A leucine near the end of a helix, just ahead of a proline-bearing loop, lies at the centre of this site on a stress responsive alpha-beta barrel domain-containing protein from Flavobacteriaceae. The binder is an antibody Fv whose heavy chain (HC) and light chain (LC) both reach that leucine.

The target sequence is: MMLHTVVFKLKYEKESPKESQFFNEVSKLSLIPGVLNFKIFRQTSNKNDFDYCLSMKFETIKEYENYNNNPIHVHFVETYWVNYVEKFLELDYESY

The starting design is: VH: DVQLQESGPSLVKPSQTLSLTCSVTGDSIDNDGWSWIRKFPGNRLEYMGYVFMGRLTYYNPSLKSRISITRDTSKNQYYLDLNSVTTEDTATYYCANVHLVYWGQGTLVTVSA VL: DIVLTQSPATLSVTPGNSVSLSCRASQSINEYLHWYQQKSHESPRLLIKAASTRVSGIPSRFSGSGSGTDFTLSINSVETEDFGMYFCQQSYTLPPTFGGGTKLEIK

This is the structural model for those sequences.
Amino acid sequence: MMLHTVVFKLKYEKESPKESQFFNEVSKLSLIPGVLNFKIFRQTSNKNDFDYCLSMKFETIKEYENYNNNPIHVHFVETYWVNYVEKFLELDYESY
Amino acid sequence: DVQLQESGPSLVKPSQTLSLTCSVTGDSIDNDGWSWIRKFPGNRLEYMGYVFMGRLTYYNPSLKSRISITRDTSKNQYYLDLNSVTTEDTATYYCANVHLVYWGQGTLVTVSA
Amino acid sequence: DIVLTQSPATLSVTPGNSVSLSCRASQSINEYLHWYQQKSHESPRLLIKAASTRVSGIPSRFSGSGSGTDFTLSINSVETEDFGMYFCQQSYTLPPTFGGGTKLEIK
């Protein structure tokens, strides 16, 4: 079981049309086989400058690799992630 | 156990809006994305679209101007509205989670005058 | 959209014999092909995910193989409960699409 997370800040204003477009495209990632418990979170802490978190689980590393290489994910990264995200940090976990 | 159940009218007149409800039990609808699929006479299946996180949606381009998928977290239900139906929309309609693992039993909707 | 072509449309078999069902994609979909069974008046049931991974609780007589454009569902020693419709479904691109189905019936 792998927990894949990314915290990030968008280049665009909160609640803008560009932000709404971005999250509609993010939701398509939830369809990729192997993605479990897909969640989108808003930041509530003032201890860092990231505004959002995407969170998902995979049963195996193979399923994560398939997600990473899936054309839905590749298209999303090339079209939306690269252009809309100002900064991010990927945080991947396994059970303690 | 997650269970899904479709409900709504079995007969709709042409040009009207087809409206269906999916009731979800065994999990909160906030924990997944939720889809509608239909099966036409002759066994052709068509993915219609999904709703995720209340307002994030995807619609099959073949239906884009006619389809709306919404949800109500307080009732643990999500909904299909298909506008301006014709007899070609006669099908069995299924609700399912976004990965198409949990399916409802399906409901036949006939569009006829 | 990616077209999935299933063959044969109908497959007649005596229980105890083995069969193979074909699904061909209009372009490479790598391993993003899934198999469903649908019996009369029931909802589809997922059998095989990602071309070859049997879902928990599915009998071992079901197996899947293939990648790219050509995929096969194999049923070893068909049992009477196996008769019904079988569909393939791709998750490589949006919208997800389904094959036209193969009806497995008693000979």
């Amino acid at each position: 079981m792998m927990l894949h997370t990314v915290v990030f800040k968008l280049k665009y204003e909160k609640e803008s049309p560009k932000e709404s477009q971005f999250f509609n495209e993010v939701s398509k990632l939830s369809l990729i086989p192997g993605v479990l418990n897909f969640k989108i979170f808003r930041q509530t802490s003032n201890k860092n400058d990231f505004d959002y978190c995407l969170s998902m689980k995979f049963e195996t590393i193979k399923e994560y690799e398939n997600y990473n290489n899936n054309p839905i994910h590749v298209h999303f990264v090339e079209t939306y992630w690269v252009n809309y995200v100002e900064k991010f940090l990927e945080l991947d976990y396994e059970s303690y | 156990d997650v269970q899904l159940q479709e409900s709504g009218p079995s007969l709709v007149k042409p040009s009207q809006t087809l409206s269906l409800t999916c009731s979800v039990t065994g999990d909160s609808i906030d924990n997944d994305g939720w889809s509608w699929i239909r099966k036409f006479p002759g066994n052709r299946l068509e993915y219609m679209g999904y709703v995720f996180m209340g307002r994030l949606t995807y619609y099959n381009p073949s239906l884009k101007s006619r389809i709306s998928i919404t949800r109500d977290t307080s009732k643990n239900q999500y909904y299909l509205d298909l506008n301006s139906v014709t007899t070609e929309d006669t099908a069995t309609y299924y609700c399912a989670n976004v990965h198409l693992v949990y399916w409802g039993q399906g409901t036949l909707v006939t569009v006829s005058a | 959209d990616i077209v999935l072509t299933q063959s044969p449309a109908t497959l007649s078999v005596t229980p105890g014999n083995s069969v193979s069902l074909s699904c061909r994609a209009s372009q490479s979909i790598n391993e993003y092909l899934h198999w469903y069974q649908q019996k009369s008046h029931e909802s589809p049931r997922l059998l095989i995910k990602a071309a070859s991974t049997r879902v928990s609780g599915i009998p071992s007589r079901f197996s899947g193989s293939g990648s790219g454009t050509d995929f096969t569902l194999s049923i070893n020693s068909v049992e009477t409960e196996d008769f019904g419709m079988y569909f393939c479904q791709q998750s490589y691109t949006l919208p997800p699409t389904f094959g036209g189905g193969t009806k497995l019936e008693i000979k």

Numbering runs sequentially along each chain and follows no antibody scheme. Binder residues carry HC or LC, and unprefixed residues belong to the target. All structures and outcomes here are computed, with no affinity measurement behind them.

At the outset, CDR-H2 lies along the helix from Phe23 to Leu31 and reaches Ile40 on a neighbouring strand, while CDR-H1 hydrogen-bonds to Lys39. CDR-H3 meets Leu31 and the loop beyond it. The light chain surrounds Pro33 and extends to Asn66, Asn70 and Pro71.

The first round makes two swaps, HC L56W/V98N. HC Leu56, in CDR-H2, rests against Phe23, Asn24 and Ser27, and HC Val98, in CDR-H3, touches Leu31. The variant ranks higher and becomes the best design so far. HC Trp56 covers the same helical patch, while HC Asn98 keeps the Leu31 contact and adds a hydrogen bond to Ser30. That bond is a plausible source of the gain, though this round cannot separate the swaps.

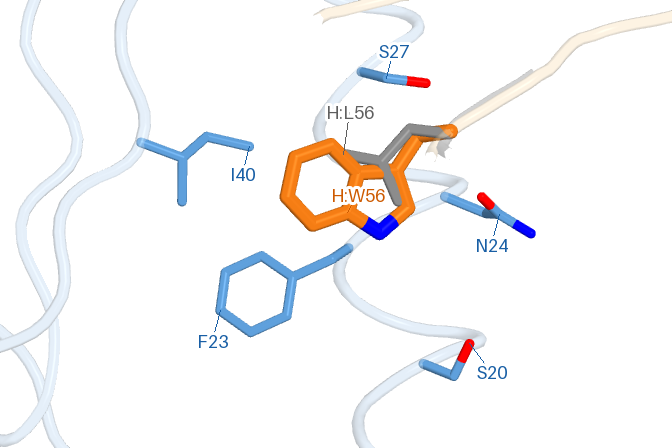
HC L56W beside Phe23, Asn24 and Ser27, with the old side chain in gray, the new one in orange and target residues in blue. Each close-up shows one of several predicted models, with close polar atoms joined by dashes; the text counts only contacts that most of the models share.

HC M53L alters a CDR-H2 methionine that lies against Lys39 and Ile40. The ranking holds level, and the methionine stays. Leucine touches the same residues, suggesting that either aliphatic side chain can cover this stretch of strand.

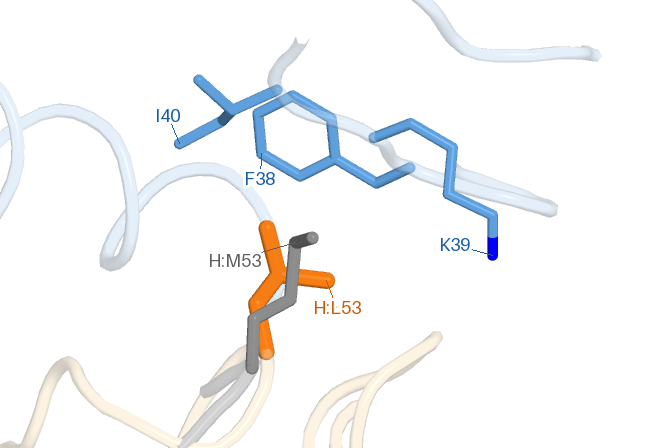
HC M53L with Phe38, Lys39 and Ile40.

In CDR-L3, LC Y92W enlarges an aromatic residue that contacts Pro71. The design ranks about the same, so the swap is set aside. The indole reaches Asn70 as well as Pro71, and contacts form between HC His99 and Leu31 and between LC Tyr32 and Pro33. However, LC Lys49 loses its salt bridge to Glu63, which may offset these additions.

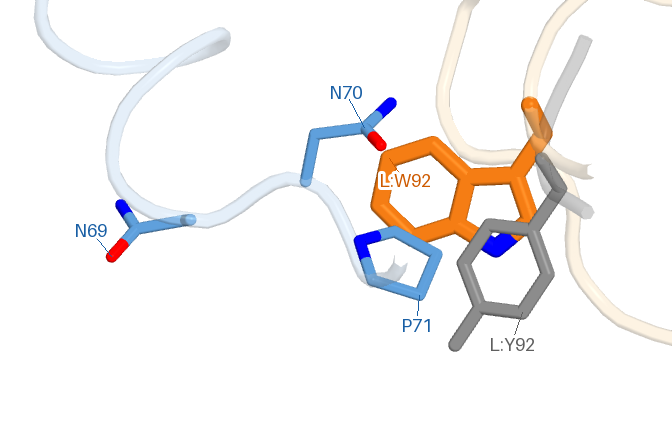
LC Y92W near Asn69, Asn70 and Pro71.

Next door, LC S91Q replaces a small serine that sits against Pro33. This variant ranks far higher and is carried forward. The glutamine gives up the Pro33 contact and hydrogen-bonds to the backbone of Leu31. Around it, HC His99 meets Leu31 and LC Tyr32 meets Pro33, while LC His34 leaves Pro33. LC Tyr32 also leaves Asn70 and shifts its hydrogen bond from the backbone of Asn66 to the side chain. Carbonyls at the end of a helix often lack partners, and glutamine probably has the reach to satisfy one where serine does not.

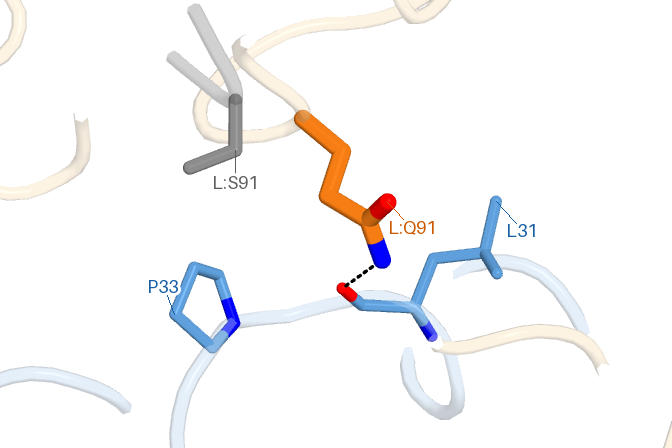
LC S91Q with Leu31 and Pro33.

HC N98Y puts an aromatic ring in place of the asparagine that bonds to Ser30 and touches Leu31. The result ranks far lower, and the asparagine is retained. Tyrosine leans against both residues but forms no hydrogen bond. Losing that bond while adding bulk near the centre of the interface is the likely cost.

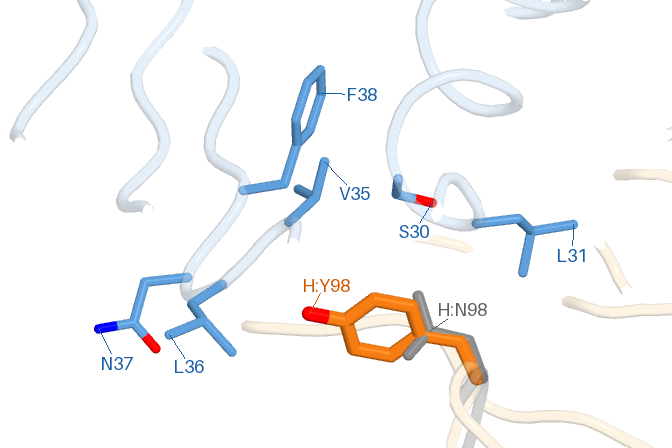
HC N98Y among Ser30, Leu31, Val35 and Phe38.

HC W56L restores the original leucine where tryptophan now touches Ser20, Phe23, Asn24 and Ser27. The ranking is essentially unchanged, and the best design so far keeps its tryptophan. Leucine covers all of these except Ser20, so the larger ring appears to add little.

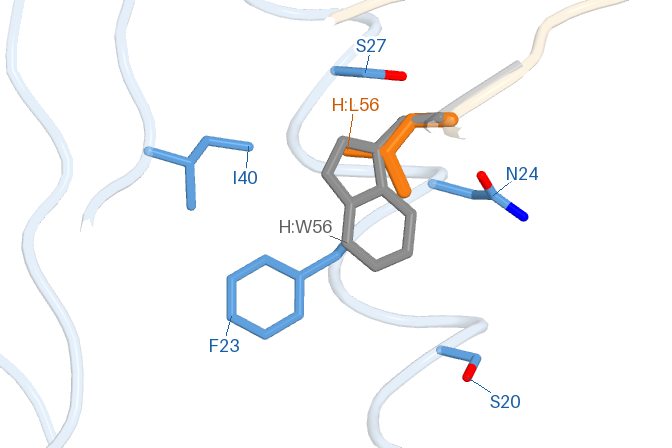
HC W56L along Ser20, Phe23, Asn24 and Ser27.

The companion reversal, HC N98V, removes the amide that engages Ser30 and Leu31. It ranks lower and is dropped. Valine still touches Leu31 but cannot offer a side-chain hydrogen bond to Ser30. Since valine is close to asparagine in size, polarity seems to matter here, and the two reversals point to HC Asn98 as the useful part of the first round.

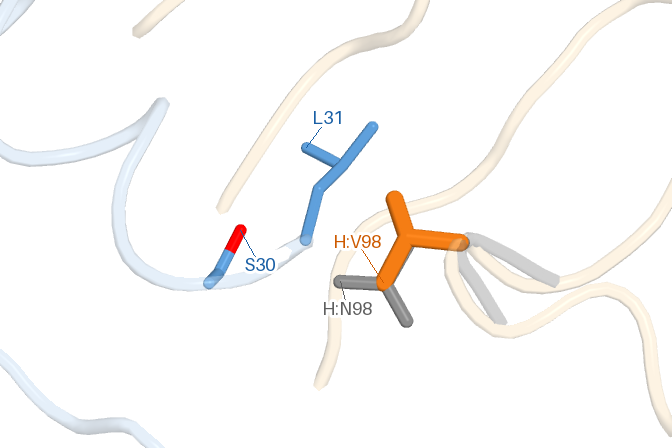
HC N98V beside Ser30 and Leu31.

The next round combines HC R55N/LC Y32W. HC Arg55, in CDR-H2, sits near the similarly positive Arg42, while LC Tyr32, in CDR-L1, touches Pro33 and Asn66 and hydrogen-bonds to the latter. The pair ranks level with the best design so far, and neither swap is kept. HC Asn55 makes no lasting contact, and LC Trp32 keeps both neighbours but loses the bond. HC Asn31 now bonds to Lys39 through its side chain instead of its backbone, and HC Trp56 trades Ser20 for Ile40. Relief of repulsion may balance the lost bond, or neither may matter much.

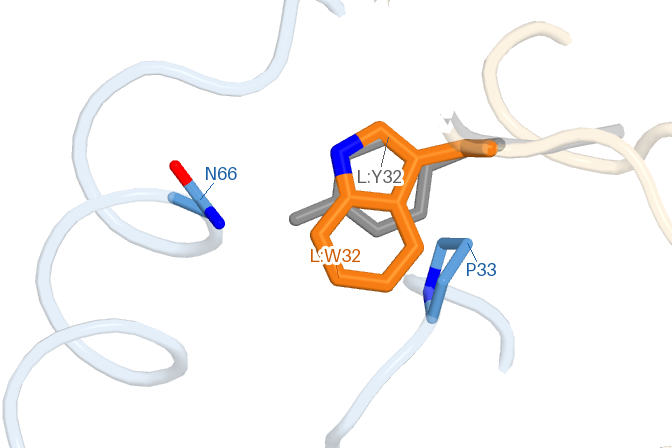
LC Y32W with Pro33 and Asn66.

LC Y92W returns, now beside LC Gln91. In this setting the tyrosine touches Asn70 and Pro71, and its backbone bonds to Asn70. The design ranks higher, and the tryptophan is adopted. It preserves those interactions and extends to Asn66, which it did not reach in the earlier attempt. The neighbouring glutamine may position the loop so that the broader ring can be used, a reminder that a swap's value depends on its surroundings.

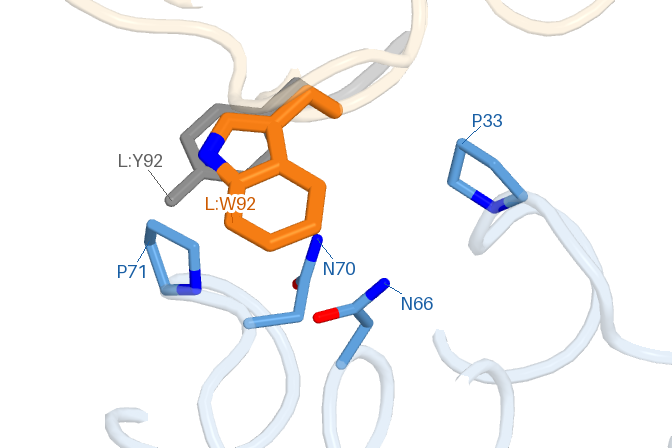
LC Y92W with Pro33, Asn66, Asn70 and Pro71.

HC W56F/LC W92Y shrinks two tryptophans, the first lying over Phe23, Asn24 and Ser27 and the second over Asn66, Asn70 and Pro71. The combination ranks lower, so both tryptophans remain. HC Phe56 holds the helix and picks up Ile40 as HC Phe52 loses it. LC Tyr92 no longer reaches Asn66, although LC Glu31 gains a hydrogen bond there. The light-chain swap undoes the preceding gain and could account for the drop, but the phenylalanine is not tested alone.

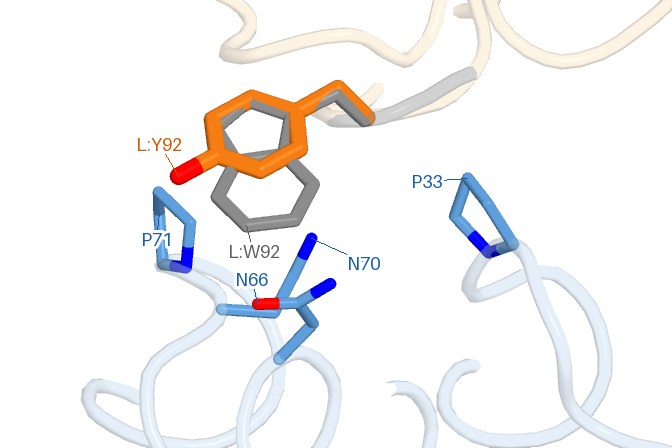
LC W92Y with Pro33, Asn66, Asn70 and Pro71.

In CDR-L1, LC N30S shortens an asparagine that hydrogen-bonds to Asn66. The ranking barely moves, and the swap is not taken up. Serine has no consistent partner on the target, while LC Glu31 forms a salt bridge with Lys62. The original bond seems either minor or readily replaced.

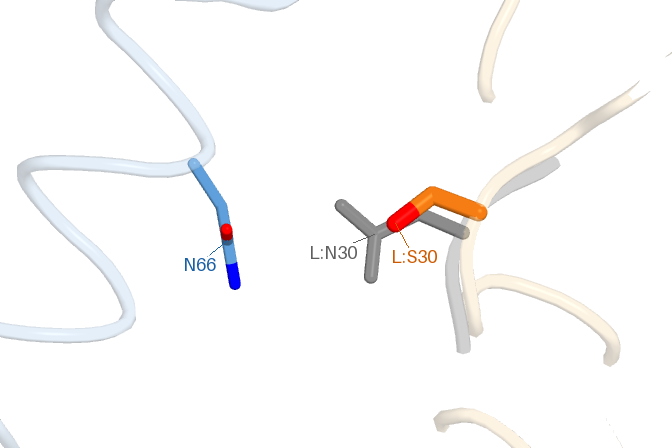
LC N30S near Asn66.

HC Y50P/LC W92Q changes an aromatic residue in each chain. HC Tyr50, in CDR-H2, touches Ser27 and Leu31 and bonds to the Ser27 side chain and the backbone of Ser27 and Lys28. LC Trp92 spans Asn66, Asn70 and Pro71. The variant ranks far lower and is discarded. No reliable arrangement of the complex emerges, so new contacts cannot be described. Proline might distort the base of CDR-H2, and glutamine gives up a broad ring, but their shares of the loss are unknown.

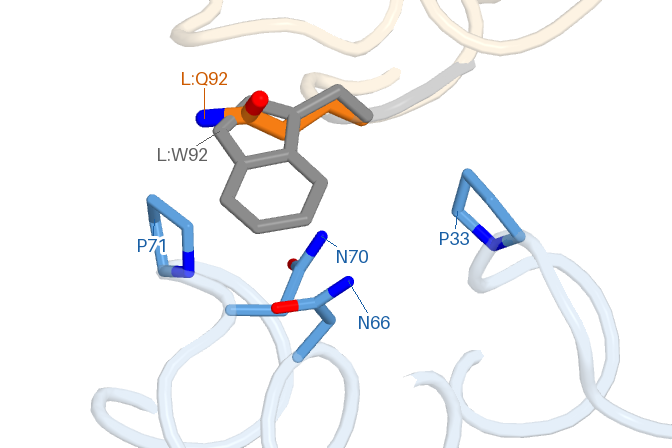
LC W92Q with Pro33, Asn66, Asn70 and Pro71.

Further along CDR-L3, LC L94W replaces a leucine that contacts Lys28 and Ile72. This design falls far lower in the ranking, and the leucine stays. Tryptophan leaves both partners for Leu31. The heavy chain shifts too: HC Tyr50 trades its bonds to Ser27 for one to Ser30, the backbone of HC Asn31 moves from Lys39 to Asn37, and HC Trp56 bonds to Asn24. Such scattered changes suggest that the ring is too large for this space and displaces the whole interface.

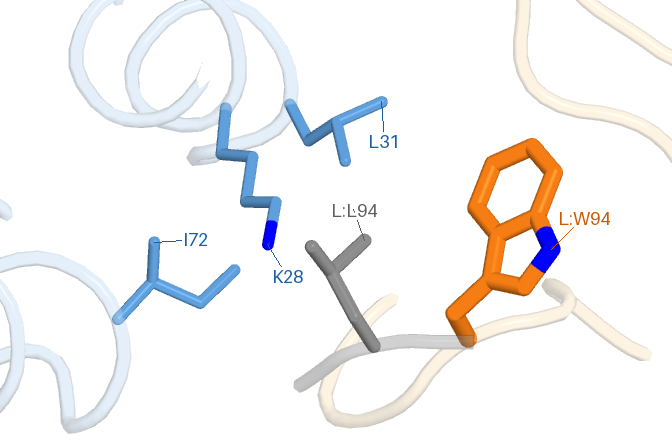
LC L94W among Lys28, Leu31 and Ile72.

LC N30Y revisits the asparagine bonded to Asn66, this time with a larger side chain. It ranks lower and is left behind. Tyrosine only grazes Asn66, and LC Glu31 bonds to that residue instead. Serine loses the same bond without penalty, so the contacts do not explain the drop, though a poorly accommodated ring is possible.

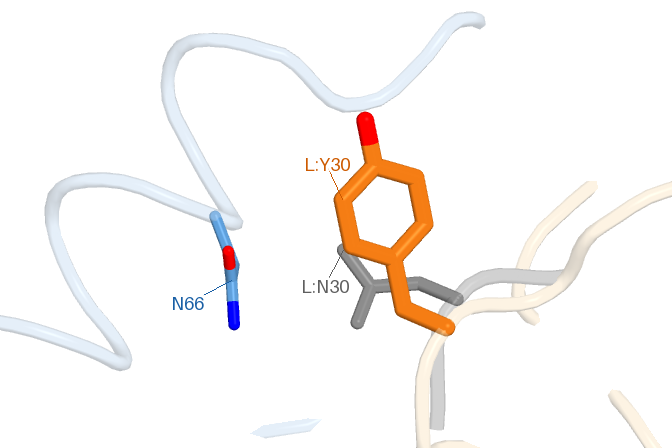
LC N30Y near Asn66.

HC Y50N takes away the tyrosine that touches Ser27 and Leu31 and bonds to Ser27 and Lys28. The variant ranks about even with the best design so far, which is left unchanged. Asparagine merely brushes Leu31, but HC Tyr58 and LC Leu94 both come into contact with it, while HC Phe52 loses Ile40. Neighbours may therefore compensate for the missing ring. The tyrosine's hydrogen bonds look dispensable, and their loss alone is unlikely to explain the earlier drop with proline.

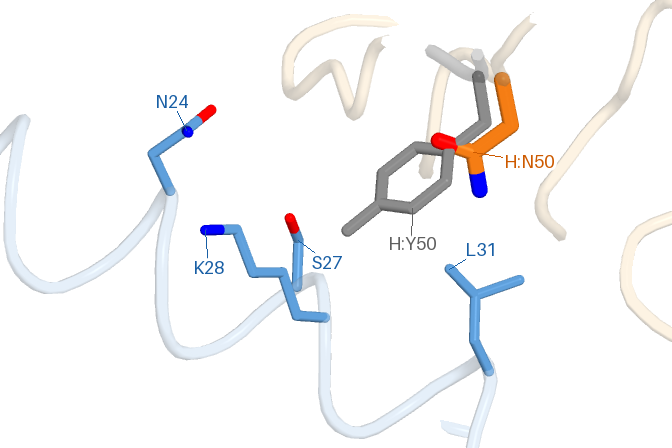
HC Y50N along Asn24, Ser27, Lys28 and Leu31.

HC N31D/LC Q91L pairs a CDR-H1 swap with one in CDR-L3. HC Asn31 bonds through its backbone to Lys39, and LC Gln91 bonds to the backbone of Leu31. Together the swaps rank lower, and neither is retained. HC Asp31 forms a salt bridge with Lys39, while LC Leu91 touches Pro33 without bonding to Leu31, and LC Trp92 slips off Asn66. Losing the glutamine's bond would fit the earlier comparison with serine, but the aspartate's own effect remains unknown.

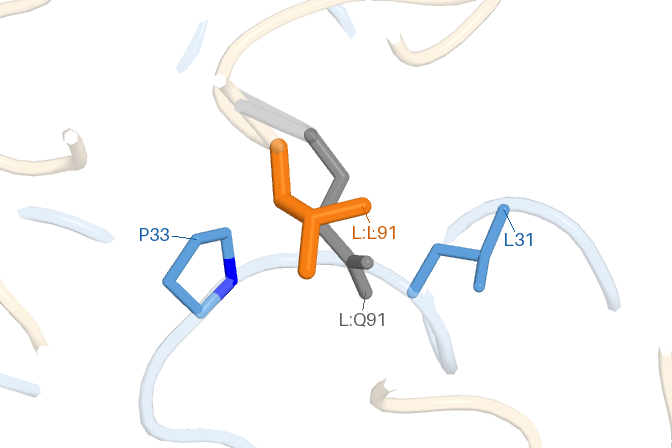
LC Q91L with Leu31 and Pro33.

HC N31Q lengthens the residue whose backbone bonds to Lys39. Its rank is much the same, so the asparagine remains. Glutamine keeps the backbone bond and adds one from its side chain. A bond to a flexible lysine probably gains little over the interactions both partners could make with water.

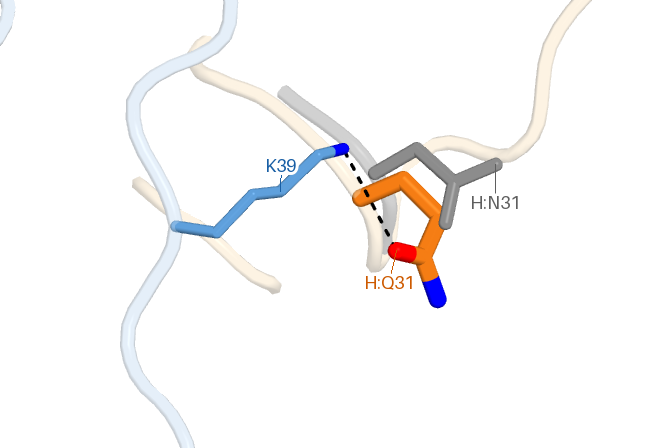
HC N31Q beside Lys39.

The best design overall carries HC L56W/V98N and LC S91Q/Y92W. It ranks far higher than the starting design, and its interface is predicted with confidence.

Its sequence is: VH: DVQLQESGPSLVKPSQTLSLTCSVTGDSIDNDGWSWIRKFPGNRLEYMGYVFMGRWTYYNPSLKSRISITRDTSKNQYYLDLNSVTTEDTATYYCANNHLVYWGQGTLVTVSA VL: DIVLTQSPATLSVTPGNSVSLSCRASQSINEYLHWYQQKSHESPRLLIKAASTRVSGIPSRFSGSGSGTDFTLSINSVETEDFGMYFCQQQWTLPPTFGGGTKLEIK

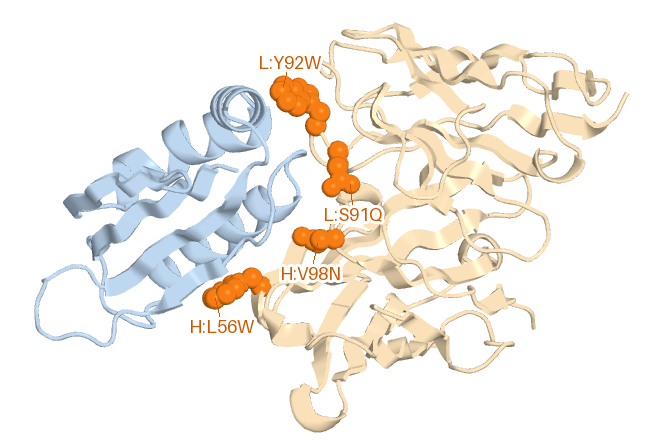
The whole final complex, with the target in pale blue, the binder in pale orange and side chains that differ from the start as orange spheres.

The predictions favor a binder that meets the end of the target's helix with well-placed amides: a compact asparagine at HC 98 for Ser30, and a longer glutamine at LC 91 for the backbone of Leu31. With that glutamine present, they favor tryptophan at LC 92, spread across Asn66, Asn70 and Pro71, and leucine at LC 94 suits the space by Lys28 and Ile72. HC Phe52 and HC His99 also sit at the heart of the modelled interface, but are never varied.

There is more latitude at HC 53 and HC 56, where alternative hydrophobic side chains rank alike, and HC 31, HC 50 and LC 30 each accept another neutral polar residue. The predictions argue against large rings at HC 98, LC 94 and LC 30, against giving up either central amide, and against combining proline at HC 50 with glutamine at LC 92.